# Reading a nanobody's interface with interleukin-1 receptor-like 2

The target, an Ig-like C2-type domain of human interleukin-1 receptor-like 2: DGCKDIFMKNEILSASQPFAFNCTFPPITSGEVSVTWYKNSSKIPVSKIIQSRIHQDETWILFLPMEWGDSGVYQCVIKGRDSCHRIHVNLT

The starting binder, a 126-residue nanobody: EVQLLESGGGEVQPGGSLRLSCAASGFTLSTYYNSWYRQAPGKQREWVSTITPRGGPAYAESVKGRFTISRDNAKNTLYLQMSSLRAEDTAVYYCAAFTLKRNGRDAVVDEDYLYWGQGTLVTVKP

Predicted structure:
Amino acid sequence: DGCKDIFMKNEILSASQPFAFNCTFPPITSGEVSVTWYKNSSKIPVSKIIQSRIHQDETWILFLPMEWGDSGVYQCVIKGRDSCHRIHVNLT
Amino acid sequence: EVQLLESGGGEVQPGGSLRLSCAASGFTLSTYYNSWYRQAPGKQREWVSTITPRGGPAYAESVKGRFTISRDNAKNTLYLQMSSLRAEDTAVYYCAAFTLKRNGRDAVVDEDYLYWGQGTLVTVKP
């Protein structure tokens, strides 16, 4: 799909409490970019799952709260006018 | 002095409705995440619903479609509208308010800005 894949090392899991994780490396410069979070290579973005415990706010994925079953691989897709990056994050 | 005061609990027949209120004082509720939790006798506290500062709601699967979280910013009050109540909804319901503390790329609850109410009992008759 033309997106450049970027794999993040490891990430800390904050069990049984609200938790948020940001997609940016370094901070995203202003401009027309879109950020979409996915769980476990699902075809459905987390933002499209209505009234979900897992939520997206701008570039952040939010767990309201995080539960042990939420560990796994997530993808953050950043699309600009002429660019696409897919960041793979393993939350454990 | 910071305070969260729940009200609106009581007894209700199965299938009935109740609206819980949580009045906040000493801080502005809409600058915080606001949540409802519940604890049934002999059970661990269970998350029910959260509303974000921007007003985005989230619900536990067990209440989705039956409960509605909302906030009246002018009254600094959080609500939980409960309908189609079932015996398993019987519990003490607590409201909470919290902020997130950024730690580089992640954010967790800021314990210095985490507040709880005293709880209000909801009983759904068998």

The site spans target strands bearing Phe19 to Asn22, Asp57, Trp60 and Leu62, and loops bearing Glu11, Gln17, Pro18 and Leu64. Numbering is sequential along each chain, with no antibody scheme. All structures and outcomes here are computed rather than measured, so real binding may differ. Each step makes replacements in the parent, the best binder so far.

## Tyr33→Ile and Ala58→Gln

What do these replacements do to affinity?

Prediction: They reduce it sharply.

In the parent, CDR1's Tyr33 rests against target Leu64, while CDR2's Ala58 grazes target Gln51, Ser52 and Arg53. The variant cannot be placed reliably. Losing the ring or crowding position 58 could be responsible.

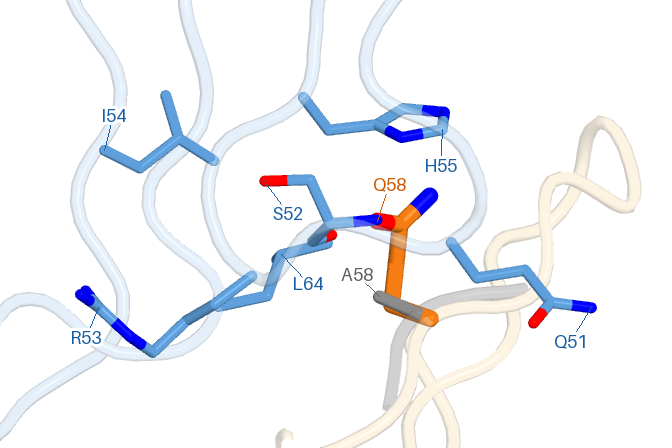
Ala58→Gln overlaid on the parent's pose, with the old side chain gray, the new one orange, and target residues including Gln51 and Arg53 blue. Each close-up shows one of several predicted models, with close polar atoms joined by dashes; some don't hold up in repeat predictions, and the text doesn't count them.

## Arg105→Pro

Would ordering Arg105→Pro give us a better binder?

Prediction: No, a worse one.

Arg105 in CDR3 lies against target Met8, Phe21 and Phe25, and shares a backbone hydrogen bond with target Asn22. Proline lacks both the long side chain and the backbone NH, which may explain why no dependable pose emerges.

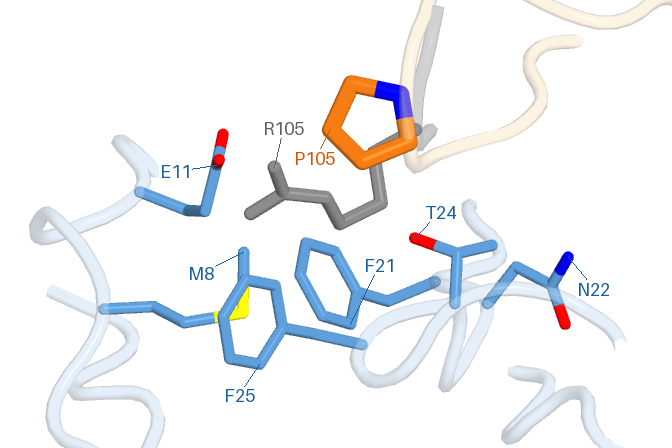
Arg105→Pro beside target Met8, Phe21, Asn22 and Phe25.

## Tyr33→Gln and Pro57→Tyr

Does this variant bind more tightly or more loosely than the parent?

Prediction: Far more loosely.

The binder gives up the ring that meets target Leu64, and a rigid CDR2 proline that brushes target Gln51 and His55. Packing or loop shape may suffer, but the variant's placement is too uncertain to tell.

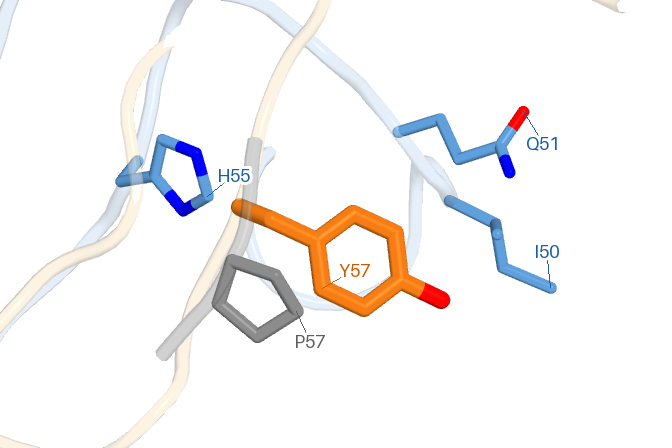
Pro57→Tyr near target Ile50, Gln51 and His55.

## Ala58→Gln and Arg102→Tyr

How does affinity respond to this pair?

Prediction: It falls steeply.

The parent's Arg102, in CDR3, leans on target Trp60. Tyrosine could in principle do likewise, yet no convincing complex forms. Gln58 has now appeared in two poor variants, though never alone.

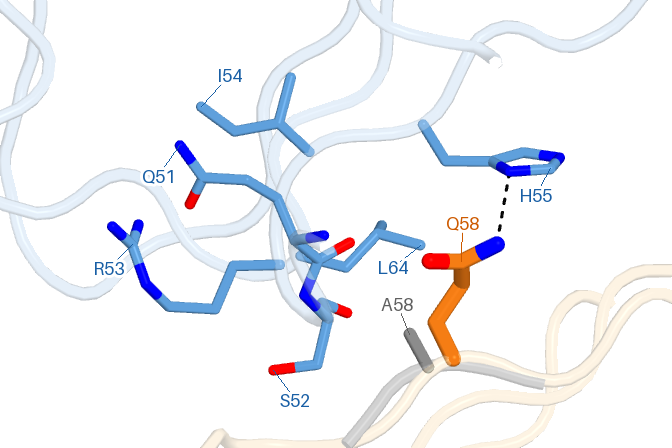
Ala58→Gln beside target Gln51 to His55 and Leu64.

## Ala58→Tyr

Would Ala58→Tyr alone make a better binder?

Prediction: No, a weaker one.

Alanine only skims target Gln51 to Arg53, and with tyrosine there is no trustworthy pose. Together with the glutamine variants, this suggests little room at binder position 58.

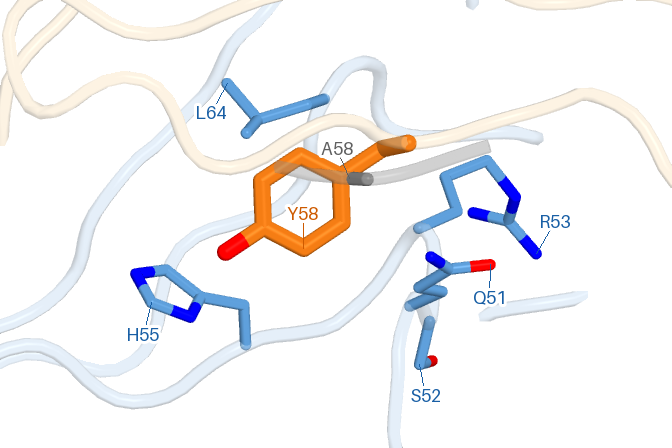
Ala58→Tyr near target Gln51, Ser52, Arg53 and Leu64.

## Val109→Gly

Does Val109→Gly tighten or loosen binding?

Prediction: It tightens it, and this variant becomes the parent.

Val109 in CDR3 sits against target Pro18, whereas glycine makes no lasting contact. The binder shifts: its Tyr33 leaves target Leu64 to hydrogen-bond with target Asp57, and its Ala58 settles against that leucine. Framework Trp47 gains target Pro18, giving up target Arg53 and a hydrogen bond to the Leu64 backbone. Removing a side chain may let the whole nanobody seat better.

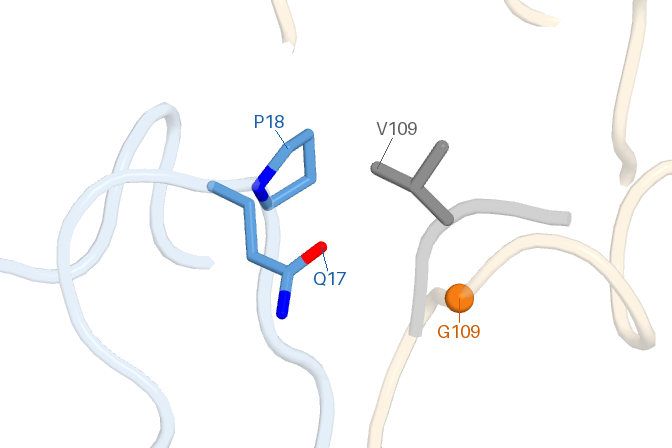
Val109→Gly beside target Gln17 and Pro18.

## Gly104→Arg, Arg105→Pro and Ala107→Ile

What do these CDR3 replacements do to affinity?

Prediction: They lower it greatly.

In the new parent, Gly104 and Arg105 lightly touch target Trp60, and Ala107 meets target Phe19. The variant has no reliable pose. Losing a flexible glycine while adding a proline next door may distort the loop.

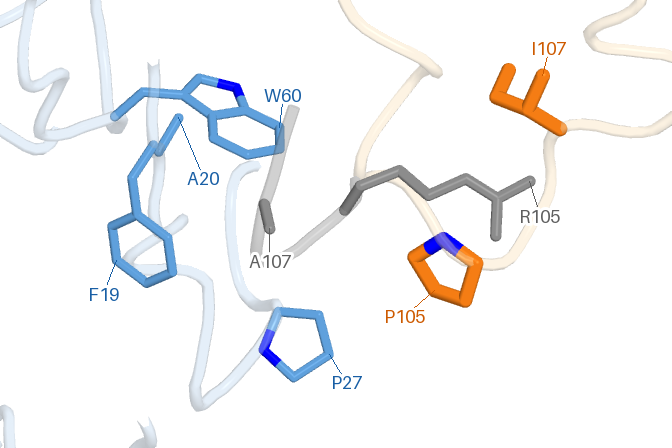
Arg105→Pro and Ala107→Ile overlaid on the parent's pose, near target Phe19, Ala20 and Trp60.

## Tyr33→Val, Lys101→Ala and Tyr113→Glu

Would this combination give us a better binder?

Prediction: No, a much worse one.

Val33 keeps tyrosine's contact with target Leu62 but cannot make its hydrogen bond to target Asp57. In CDR3, position 101 has no steady partner before or after, and Glu113 loses a faint contact with target Pro18. The binder docks differently, perhaps for want of that hydrogen bond.

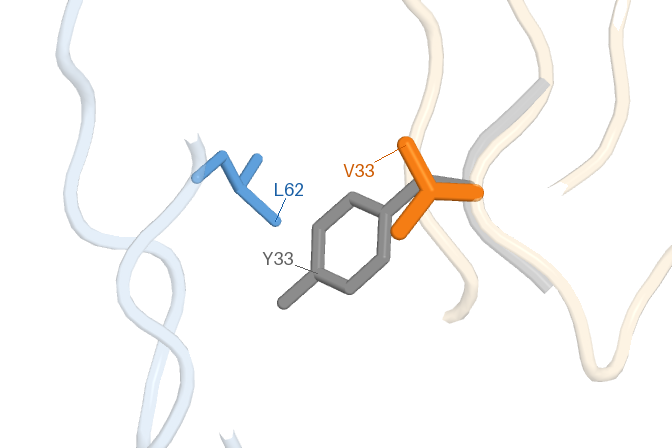
Tyr33→Val beside target Leu62, with the parent overlaid on the new pose.

## Asp106→Lys and Val108→Ser

Is binding tighter or looser with this CDR3 pair?

Prediction: Much looser.

Asp106 touches target Phe21 and sits near the like charge of target Glu11, so lysine looks chemically suitable. However, serine removes the hydrophobic group that Val108 sets against target Pro18. Without a credible pose, contacts cannot separate the effects.

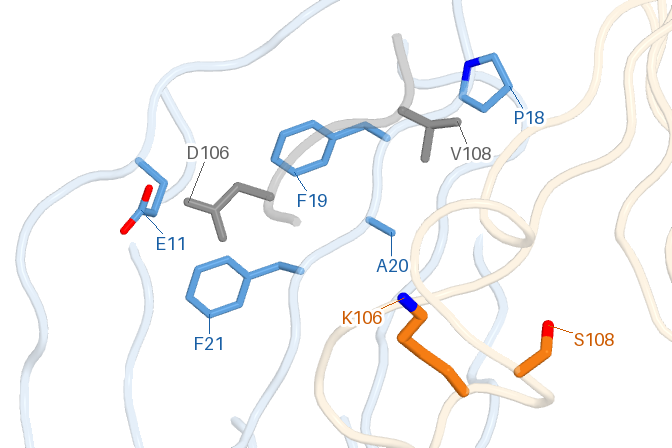
Asp106→Lys and Val108→Ser overlaid on the parent's pose, near target Glu11, Pro18 and Phe21.

## Val108→Ser

What does Val108→Ser do to affinity by itself?

Prediction: It reduces it sharply.

The small, polar serine loses valine's hold on target Pro18, and the binder adopts another pose. This replacement could therefore account for the previous step's loss.

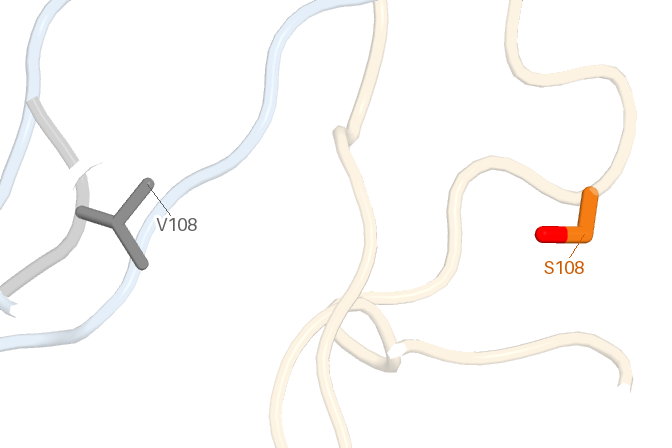
Val108→Ser with the parent overlaid on the new pose and no target residue near enough to draw.

## Asn103→Asp and Ala107→Ile

Would ordering this CDR3 pair improve on the parent?

Prediction: No, it is far worse.

Asn103 has no stable target contact, while Ala107 rests on target Phe19. Isoleucine may be too bulky for this arrangement of the loop, or the new charge may disturb it. No dependable pose settles the matter.

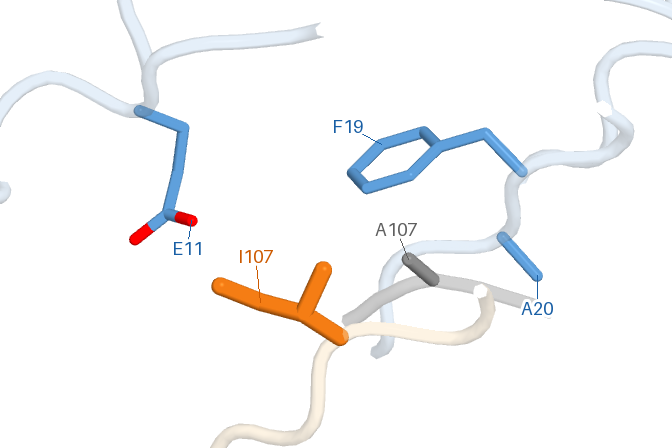
Ala107→Ile near target Glu11, Phe19 and Ala20.

## Arg102→Pro and Asp106→Lys

Does this variant hold the target more tightly or more loosely?

Prediction: More tightly, and both replacements carry forward.

Lys106 turns a like-charge encounter with target Glu11 into a salt bridge and lies along target Phe19 and Phe21. Where Arg102 has no steady partner, Pro102 hydrogen-bonds through its backbone to target Asn22, as binder Gly104 and Arg105 now do too. A backbone bond to target Trp60 passes from binder Leu100 to Lys101. Charge matching and a stiffer loop may both contribute.

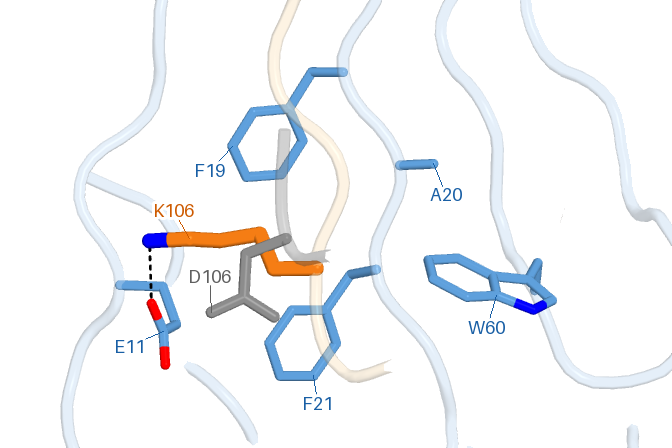
Asp106→Lys beside target Glu11, Phe19 and Phe21.

## Thr50→His and Asp110→Thr

What happens to affinity with these replacements?

Prediction: It drops a long way.

His50 in CDR2 retains threonine's contact with target Leu64, reaches target Arg53, and hydrogen-bonds to target His55 and the Leu64 backbone. In CDR3, position 110 trades a glancing contact with target Gln17 for packing against Phe19. These gains do not explain the loss, but they belong to a different pose, which may fit less well overall.

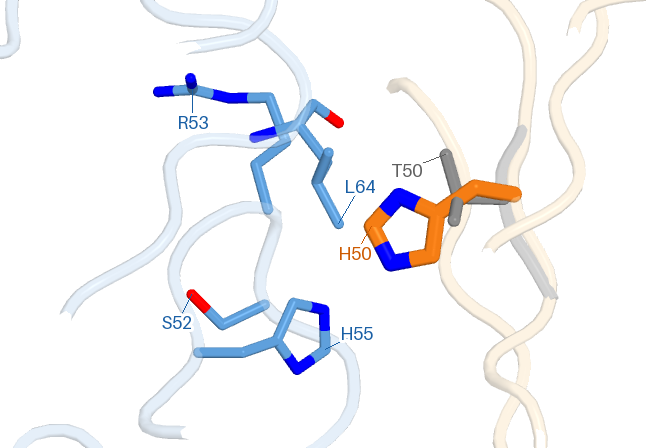
Thr50→His near target Arg53, His55 and Leu64, with the parent overlaid on the new pose.

## Thr31→Asn, Asn103→Asp and Ala107→Ile

Would this trio give us a better binder?

Prediction: Yes, and it becomes the parent.

Ile107 keeps alanine's backbone hydrogen bond with target Ala20 and adds hydrophobic packing against target Ala20 and Trp60. Binder Asp110 gains a backbone bond to target Gln17. Position 31 in CDR1 still lacks a steady contact, and position 103 still only grazes target Asn22.

Asp103 and Ile107 fare badly together on the earlier parent. The loop bearing Pro102 and Lys106 may accommodate them better, although a role for Asn31 cannot be excluded.

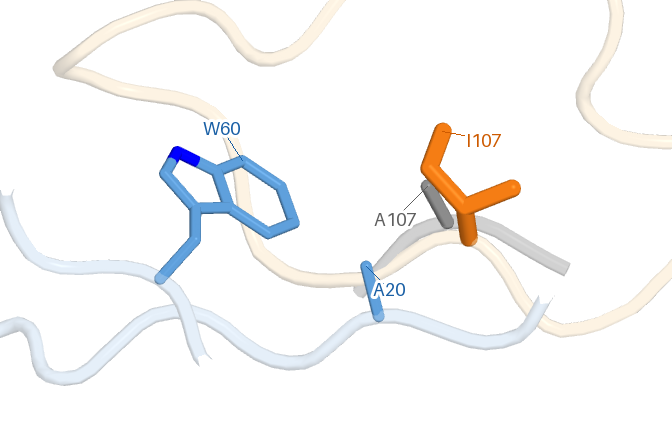
Ala107→Ile beside target Ala20 and Trp60.

## Leu100→Val, Arg105→Trp and Gly109→Gln

Do these CDR3 replacements tighten or loosen binding?

Prediction: They loosen it greatly.

Valine shortens the side chain lying against target Asp57 and Trp60. Tryptophan cannot make the salt bridge that Arg105 now forms with target Glu11. Glutamine restores bulk near target Gln17 and Pro18. Any of these could underlie the absence of a reliable pose.

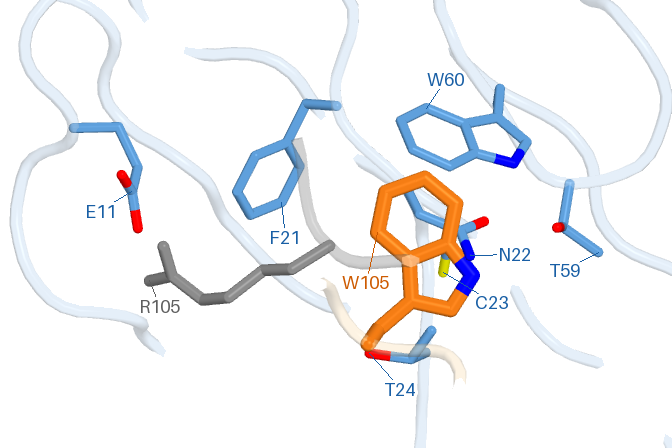
Arg105→Trp overlaid on the parent's pose, near target Glu11, Phe21, Asn22 and Trp60.

## Pro102→Leu, Val108→Tyr and Tyr113→Phe

What does this combination do to affinity?

Prediction: It reduces it severely.

Leu102 loses proline's backbone bond to target Asn22. Tyr108 keeps valine's contact with target Phe19 and reaches Gln17, but loses a backbone bond to target Ser14. Position 113 no longer brushes target Pro18, and framework Tyr37 loses its hydrogen bond to target Gln17. The added packing seems a poor exchange for those bonds.

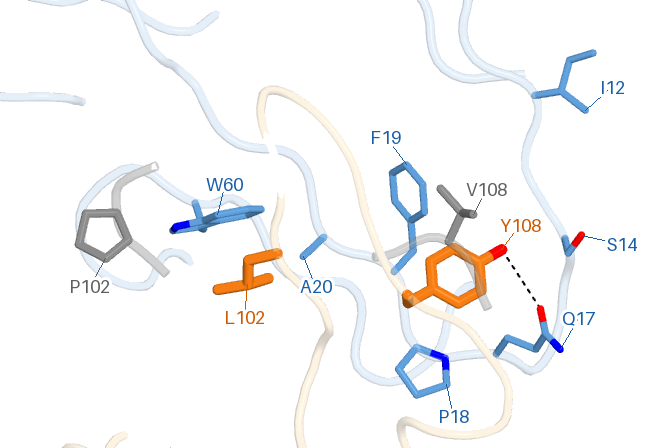
Val108→Tyr and Pro102→Leu with target Ser14, Gln17, Phe19 and Trp60.

## The resulting design

The best design carries Thr31→Asn, Arg102→Pro, Asn103→Asp, Asp106→Lys, Ala107→Ile and Val109→Gly. It is predicted to bind far better than the starting nanobody, through a confidently modelled interface.

Its sequence: EVQLLESGGGEVQPGGSLRLSCAASGFTLSNYYNSWYRQAPGKQREWVSTITPRGGPAYAESVKGRFTISRDNAKNTLYLQMSSLRAEDTAVYYCAAFTLKPDGRKIVGDEDYLYWGQGTLVTVKP

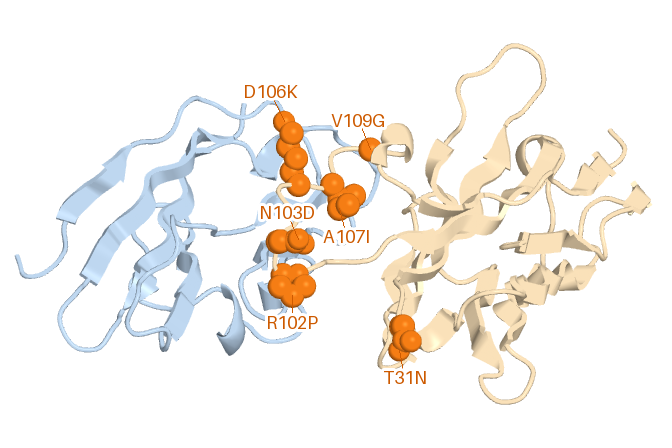
The whole complex, with the target pale blue, the binder pale orange, and side chains that differ from the start as orange spheres.

## What this target wants

The predictions favor a CDR3 whose backbone hydrogen-bonds along the target, to Ser14, Gln17, Ala20, Asn22 and Trp60. Proline at binder position 102 and glycine at 109 appear to support that shape. Positive side chains at 105 and 106 complement target Glu11, while hydrophobic Leu100, Ile107 and Val108 cover target Trp60, Ala20 and Phe19. Ile107 is favored only in the company of the other retained replacements.

Outside CDR3, the favored binder keeps Tyr33 to reach target Asp57 and Leu62, Tyr37 to bond with target Gln17, and Trp47 against target Pro18 and Pro65. Small residues at 50 and 58 meet target Leu64.

The predictions most directly disfavor tyrosine at binder position 58, proline at 105 and serine at 108. Combined replacements also suggest avoiding the loss of Tyr33, bulk at 50 or 109, a negative charge facing target Glu11, and extra packing that costs backbone hydrogen bonds.